Student: How does an antibody grip a site where exposed hydrophobic side chains lie among polar and acidic ones? The target is a RelE/ParE family toxin from a type II toxin-antitoxin system of Streptomycetaceae.

Target: MYALKYDATIAAVWDSLPPSVSARLSDVLASACTDPFTVTVPYGEDDGIMRMLVLDEVLVVIYLGHQTKTLHIYQIDYLG

Starting antibody Fv: VH: QVQLQESGPGLVKPSETLSLTCTVSGYSITSGPFWNWIRQPFGKGLEWMGYILHNGYTGFNPSLKNRVTISRDTSKNQFSLKLSSVTAADTAVYYCARESLGKGMDYWGQGTTVTVSS VL: DIQMTQSPSSLSASVGDRVTITCRASQDIYNKLNWYQQKPGKAPKLLIYYADSLESGVPSRFSGSGSGTDYTFTISSLQPEDIATYFCQQSFLRPGTFGGGTKLEIK

Predicted starting complex, target first:
């Protein structure tokens, strides 16, 4: 199980999302922490580190710290 | 060195579709950053239009609604803009730009002027 | 959308002067602010990202500062080659919105 990490900037973006979108994002991120390679796709060339989550109107860029068992949110794009 | 160059018709008739292509050299468009289109009407501010990611995902400015599509041709290392149902308000200089995660638009094309006129 | 109010819209200064340009965001943008330089007839060039980080190859006379909603771009000693339009952009939320620009001239 990976631990979810994000800074205040990402928290502010997350808090700005509509409540239903925020709730769905929380659920998908919880799933990604359990099984990141099943829930996410590669961000670019598949290095096993930089990955993406795609929900309807939301794109999330993450990176995985495999030694630390951490999943870091790099960016949240919402265009809904 | 990364270089971007816009190309396409400089004159488009009202109600038609504006179509532009950005040719990228010195860097593969599949290698990870965001690939953007930005426009600037003369004497006015810049407006972000949308992006295509290295893997084909797209996002568009809601202000342009369903008028914008962005596509790519990875074999030619190009990405393209289509803007439908143009009016005189769409007359602008159009730029393509690479966006790096956390750093903004770090490489820009030279820009191409598109005039919408009968 | 986050509105970016840039001021002044134009500015005239002498070589050697300290030049200051401001951008105000309609909400907190958490230092996700970029500054660009566009010389006449040329492509825009990224100078500063994340409010105060200098892009590689950019002269040290250029700097950025600010937090929250209020951000400042400074040229410590104006040079003749700094004639350009300068604009800010917030990259906190999509769409990433730009300020209206500041046209800088040498008197």
């Amino acid at each position: 199980m990976y631990a979810l990490k994000y800074d205040a900037t990402i928290a502010a973006v997350w808090d700005s999302l509509p409540p239903s979108v925020s709730a769905r994002l929380s659920d998908v991120l919880a799933s990604a922490c359990t099984d990141p390679f099943t829930v996410t796709v590669p961000y670019g060339e598949d290095d096993g580190i930089m990955r993406m989550l795609v929900l309807d109107e939301v794109l999330v860029v993450i990176y995985l710290g495999h030694q630390t068992k951490t999943l870091h949110i790099y960016q949240i794009d919402y265009l809904g | 060195q990364v270089q971007l160059q816009e190309s396409g018709p400089g004159l488009v008739k009202p109600s038609e579709t504006l179509s532009l292509t950005c040719t990228v050299s010195g860097y593969s468009i599949t290698s990870g950053p965001f690939w953007n289109w930005i426009r600037q009407p003369f004497g006015k501010g810049l407006e972000w239009m949308g992006y295509i990611l290295h893997n084909g995902y797209t996002g568009f400015n809601p202000s342009l609604k369903n008028r914008v599509t962005i596509s790519r041709d990875t074999s030619k290392n190009q990405f393209s803009l289509k803007l439908s149902s143009v009016t005189a308000a769409d007359t602008a200089v159009y730029y393509c730009a690479r966006e790096s995660l956390g750093k903004g638009m770090d490489y820009w094309g030279q820009g191409t002027t598109v005039t919408v006129s009968s | 959308d986050i509105q970016m109010t840039q001021s002044p819209s134009s500015l005239s200064a002498s070589v050697g002067d300290r030049v200051t340009i401001t951008c105000r965001a309609s909400q907190d943008i958490y230092n996700k602010l970029n500054w660009y330089q566009q010389k006449p007839g040329k492509a825009p060039k990224l100078l500063i990202y994340y409010a105060d980080s200098l892009e590689s190859g950019v002269p040290s006379r250029f700097s950025g500062s600010g937090s929250g909603t209020d951000y400042t771009f400074t040229i410590s000693s104006l040079q003749p080659e700094d004639i350009a339009t300068y604009f800010c952009q917030q990259s906190f939320l999509r769409p990433g919105t730009f300020g209206g620009g500041t046209k800088l001239e040498i008197k």

Tutor: It has to cover the greasy surface while giving partners to the polar groups it buries. Every structure and binding effect discussed here is computed, not measured. H: and L: mark the binder's heavy and light chains, target residues have no prefix, and numbering is sequential along each chain.

Student: The first design combines L:K32N and L:F92L. The lysine rests against T9 on a target helix, and the phenylalanine covers T9, A12 and V13. What happens?

Tutor: It is predicted to bind more tightly, so both mutations stay. The asparagine hydrogen-bonds to T9, and the leucine keeps the V13 contact. The new bond may outweigh the lost aromatic surface, though neither mutation is tested alone.

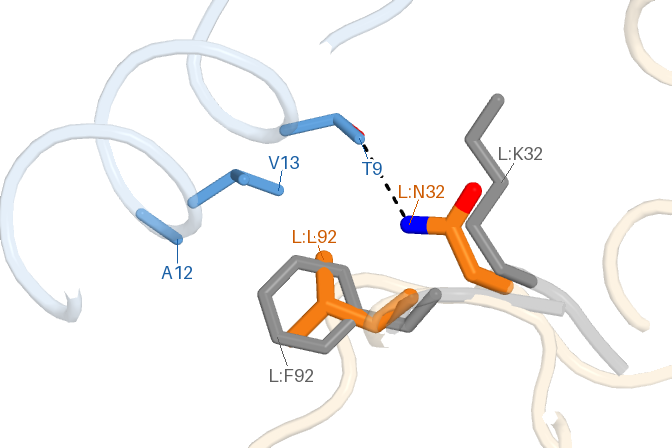
L:K32N and L:F92L near T9, A12 and V13, with old side chains gray, new ones orange and target residues blue. In every panel, a dashed line is a polar contact in that particular model; some don't hold up in repeat predictions, and the text doesn't count them.

Student: Next come H:H54Y and L:R94N. The histidine hydrogen-bonds to the backbone of P42 and Y43 and lies against Y43 and G44. The arginine forms a salt bridge with D77 and touches L79.

Tutor: This design is predicted to bind far more weakly than the best design so far, and it cannot be placed reliably on the target. Losing the charge pair is a plausible cause, but the larger ring could contribute.

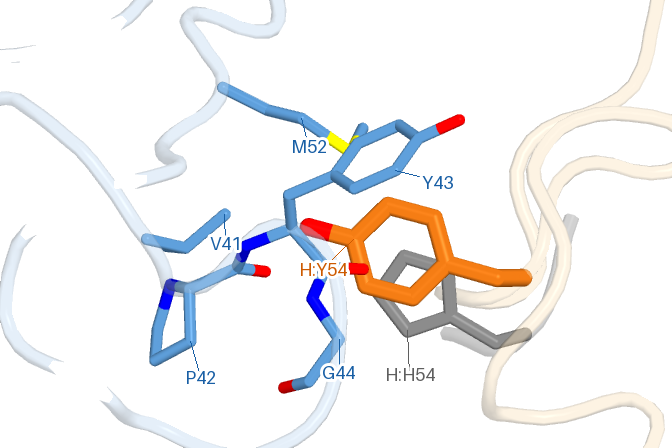
H:H54Y overlaid on the earlier pose, near P42, Y43 and G44.

Student: What about H:H54P alone, replacing that same loop-contacting histidine?

Tutor: Tighter binding is predicted, and this becomes the best design so far. Proline sits against Y43, while H:P33 and H:N55 gain hydrogen bonds to the target loop. Its rigid ring may position those neighbors to take over the histidine's polar role.

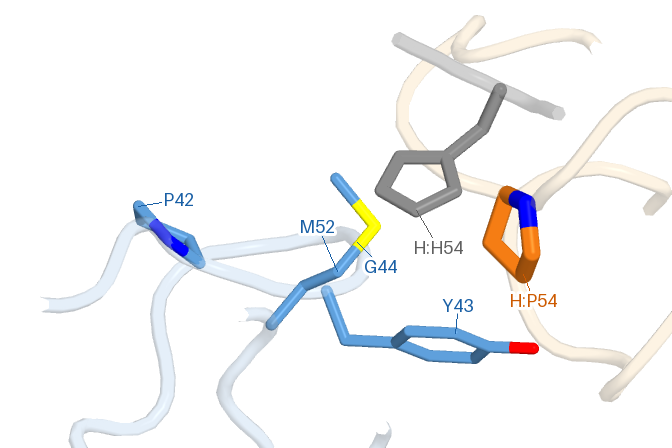
H:H54P beside P42, Y43, G44 and M52.

Student: Then H:P33A with H:F60L? That proline's backbone hydrogen-bonds to Y43, and the phenylalanine only grazes L79.

Tutor: The design is predicted to bind more tightly, and both are carried forward. Neither new residue makes much contact, but H:F34 gains packing against Y43, L59 and V61, while H:N55 loses its bonds to the loop. Alanine may free the neighboring ring to settle in, although the mutations cannot be separated.

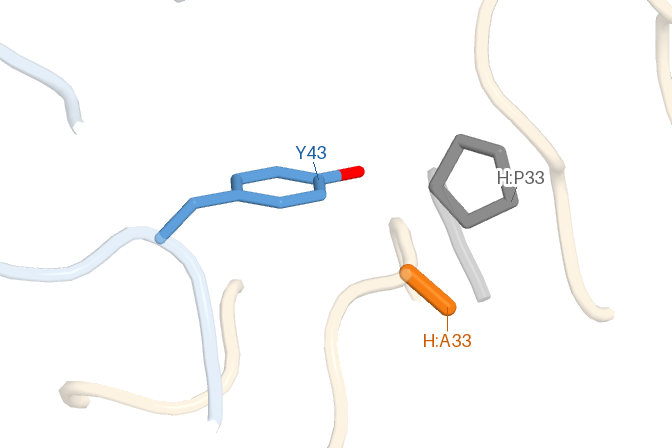
H:P33A beside Y43.

Student: Now H:L101R and L:N32P. The leucine contacts Y43, V61 and Q75, and the asparagine has its bond to T9.

Tutor: Predicted binding is much weaker. Arginine meets Y74 instead, through packing and a backbone hydrogen bond, and proline touches T9 without bonding. H:F34 also loses L59 and V61, so both hydrophobic and polar losses probably count.

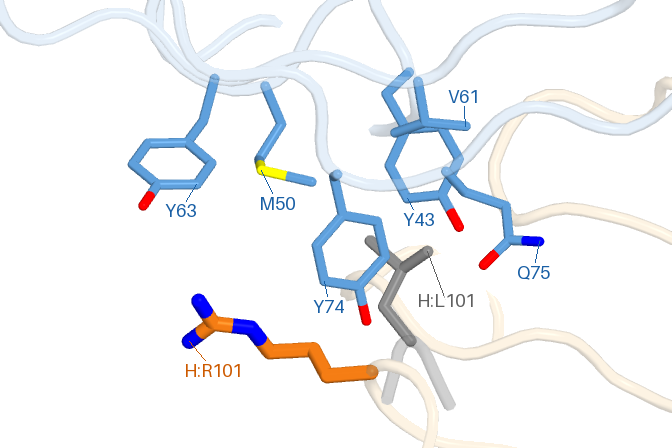
H:L101R among Y43, V61, Y74 and Q75.

Student: And if only that leucine changes, as H:L101Y?

Tutor: This too is predicted to bind far more weakly. Tyrosine trades the leucine's partners for Y74, and H:F34 leaves L59. The space near V61 seems to suit a branched aliphatic side chain better than a large ring.

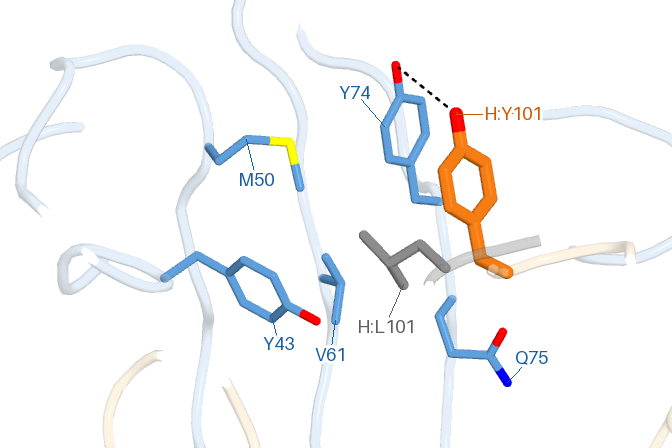
H:L101Y among Y43, V61, Y74 and Q75.

Student: L:N32F changes just the asparagine bonded to T9. How does it fare?

Tutor: It is predicted to bind much more weakly. The ring reaches T9 and V13, but L:L92 loses T9 and L:L93 loses V13. It apparently gives up a hydrogen bond only to displace its neighbors.

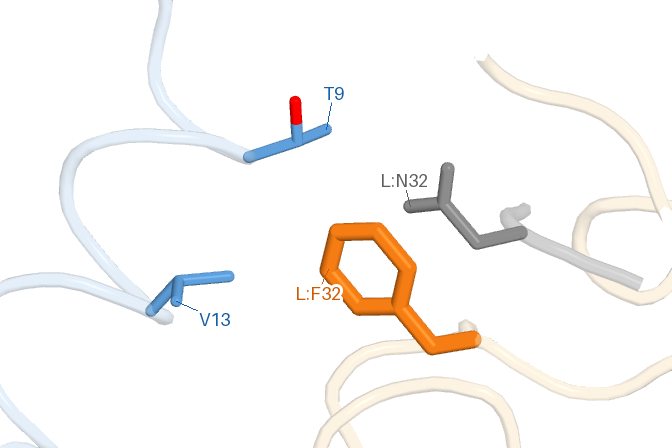
L:N32F beside T9 and V13.

Student: What of H:L101P with L:L92F? The heavy-chain leucine lies against Y43, V61 and Q75, the light-chain one against T9 and V13.

Tutor: Far weaker binding is predicted. Proline touches Y74, the restored phenylalanine covers A12 and V13, and H:F34 loses Y43 and L59. Every replacement for H:L101 leaves V61 for Y74, which suggests a shared cause, though L:L92F may contribute here.

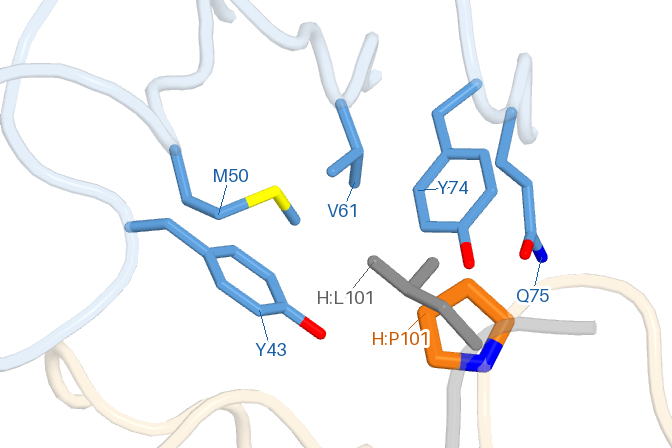
H:L101P among Y43, V61, Y74 and Q75.

Student: Next are H:F34I and H:L53K. The phenylalanine spans Y43, L59, V61 and Q75, and the leucine covers M52 and L59.

Tutor: The design is predicted to bind much more weakly. The binder shifts, and neither new residue holds a lasting contact. Isoleucine probably lacks the ring's reach, and lysine's charge is a poor match for a greasy patch.

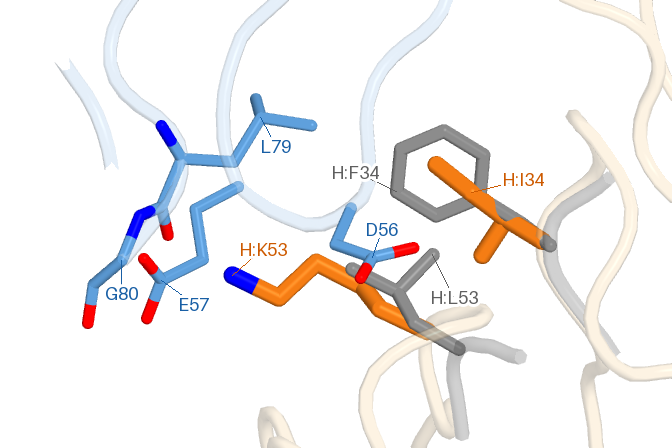
H:F34I and H:L53K, with the old binder overlaid on the new pose and D56, E57, L79 and G80 drawn.

Student: H:Y51 lies against L59 and D77 and hydrogen-bonds to D77. What does H:Y51D do?

Tutor: It is predicted to bind far more weakly, with no dependable binding arrangement. Aspartate removes the ring and the hydroxyl donor, and would likely repel D77.

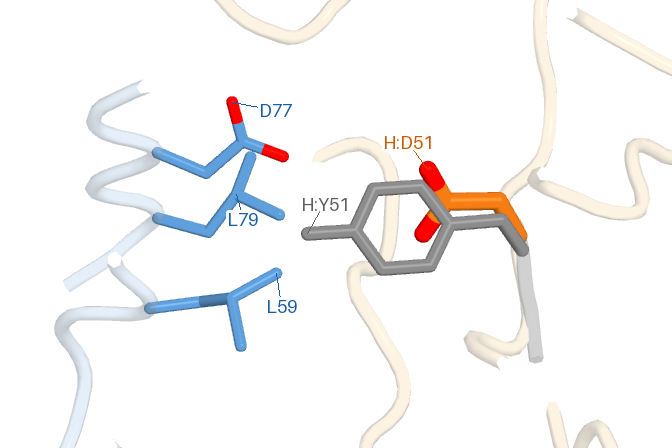
H:Y51D overlaid on the earlier pose, near L59, D77 and L79.

Student: Suppose H:Y51D comes with H:L60H, at a leucine that just brushes L79?

Tutor: Again predicted binding is much weaker than for the best design so far, and the placement is uncertain. Histidine does not appear to compensate for the missing tyrosine.

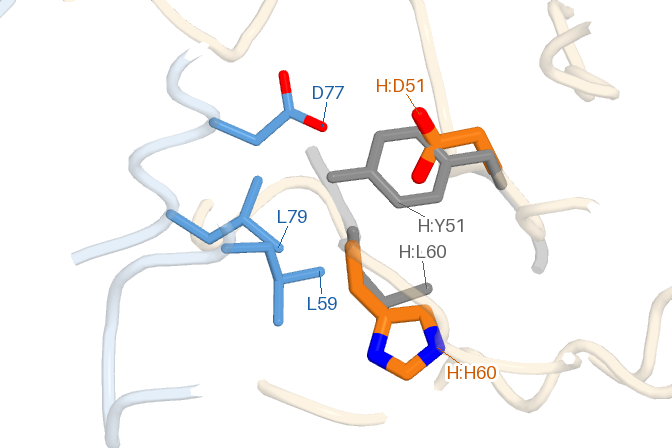
H:Y51D and H:L60H near L59, D77 and L79.

Student: H:E99D shortens a glutamate that has only marginal contact with Q75. What follows?

Tutor: The design is predicted to bind more weakly. Aspartate makes no persistent contact, H:F34 loses Q75, and H:L101 picks up Y74. The longer glutamate may help organize the residues around it.

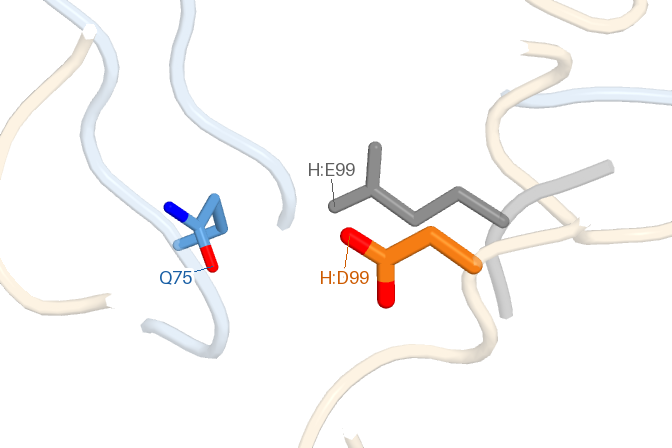
H:E99D beside Q75.

Student: How about H:G59D and L:L93W? The glycine skims L79, and the leucine rests on V13.

Tutor: Much weaker binding is predicted, and no trustworthy complex emerges. Tryptophan could crowd the helix, or aspartate could fit badly near L79 and the acidic D77.

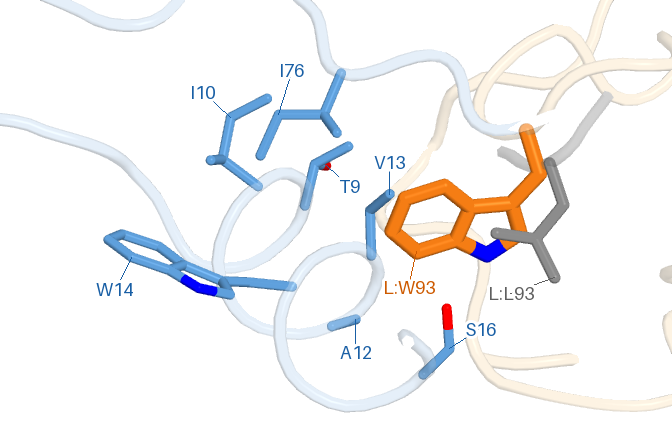
L:L93W overlaid on the earlier pose, near T9, A12, V13 and S16.

Student: H:F34L and H:L53D return to the pair covering M52, L59, V61 and their surroundings. And the result?

Tutor: This design is predicted to bind far more weakly, and its position is unresolved. As before, a smaller side chain and a new charge probably spoil the hydrophobic cover, in unknown proportions.

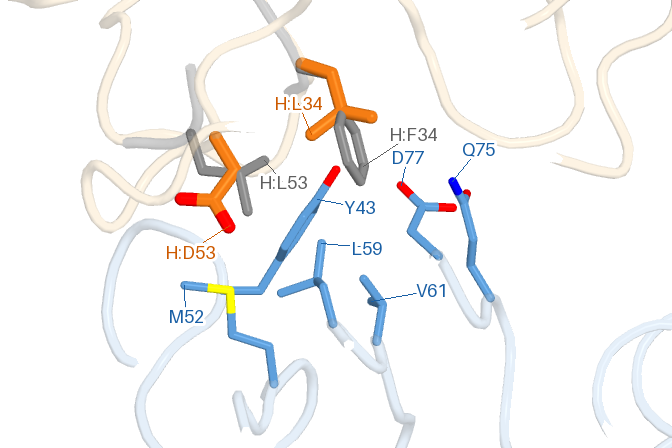
H:F34L and H:L53D overlaid on the earlier pose, near Y43, M52, L59 and V61.

Student: Then H:S31E and H:P54Q? The serine lightly touches G44 and E45, and the proline now sits against G44.

Tutor: Predicted binding is about the same, so neither is kept. The new residues make similar contacts, H:T30 gains a hydrogen bond to E45, and H:F34 loses V61. Gain and loss may cancel.

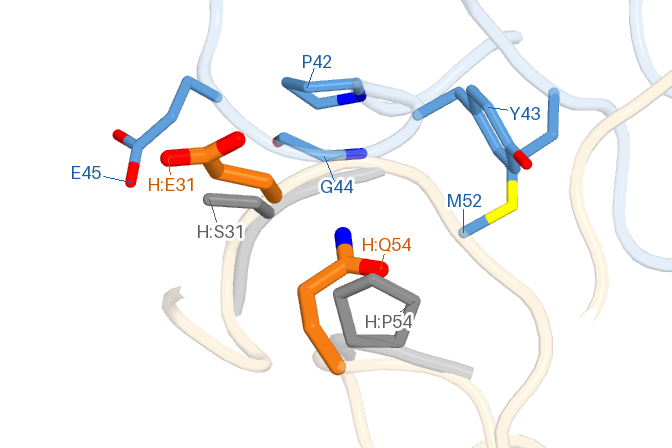
H:S31E and H:P54Q near Y43, G44 and E45.

Student: H:T30V replaces a threonine that hardly meets G44 and E45. What changes?

Tutor: It is predicted to bind about as tightly, and the best design so far stands. Valine's backbone hydrogen-bonds to that of E45, but the contacts don't explain why this brings no benefit.

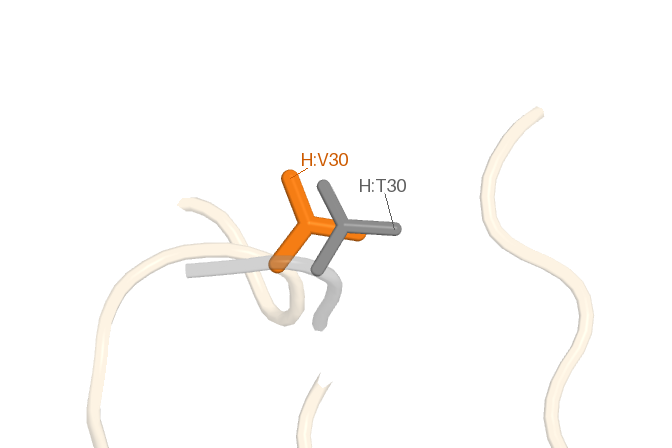
H:T30V, with no target residue close enough to draw.

Student: And H:G32L with H:Y51N? The glycine grazes Y43 and G44, while the tyrosine covers L59 and bonds to D77.

Tutor: The prediction is far weaker binding, without a reliable pose. Asparagine is neutral, so repulsion cannot explain every loss at H:Y51. The tyrosine's reach and ring probably matter, though the added leucine may also crowd the loop.

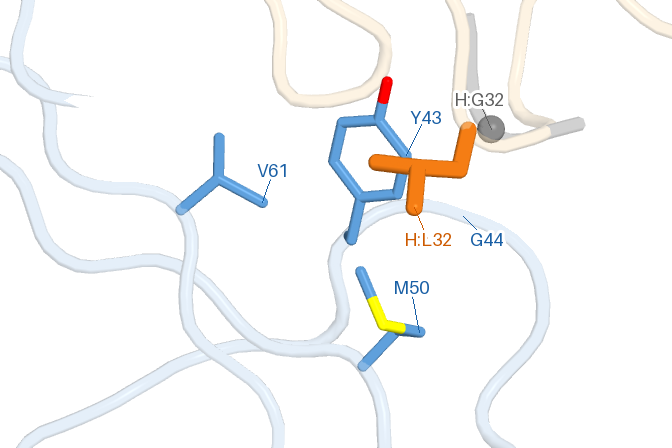
H:G32L overlaid on the earlier pose, near Y43, G44, M50 and V61.

Student: Which design is best overall?

Tutor: The one carrying H:P33A, H:H54P, H:F60L, L:K32N and L:F92L. It is predicted to bind far more tightly than the start, with a confidently modelled interface.

Its sequence: VH: QVQLQESGPGLVKPSETLSLTCTVSGYSITSGAFWNWIRQPFGKGLEWMGYILPNGYTGLNPSLKNRVTISRDTSKNQFSLKLSSVTAADTAVYYCARESLGKGMDYWGQGTTVTVSS VL: DIQMTQSPSSLSASVGDRVTITCRASQDIYNNLNWYQQKPGKAPKLLIYYADSLESGVPSRFSGSGSGTDYTFTISSLQPEDIATYFCQQSLLRPGTFGGGTKLEIK

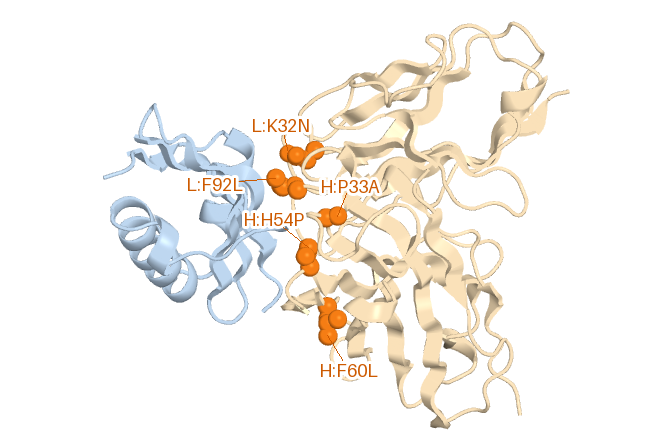
The whole final complex, with the target pale blue, the binder pale orange and mutated side chains as orange spheres.

Student: So what does this target want from a binder?

Tutor: The predictions favor fitted hydrophobic cover over Y43, M52, L59 and V61, from an aromatic H:F34 and the aliphatic H:L53 and H:L101. At D77 they favor the long hydrogen-bond donor H:Y51 and probably the positive L:R94. Along the helix, they favor the small polar L:N32 at T9, with L:L92 and L:L93 on V13. Single mutations support H:Y51, H:L101 and L:N32, while the rest of this picture comes from contacts and paired changes.

They also favor proline over histidine at H:54 and glutamate over aspartate at H:99, and tolerate the changes tried beside G44 and E45. They argue against charges on the hydrophobic patch, an acid facing D77, and bulky rings in place of H:L101 or L:N32.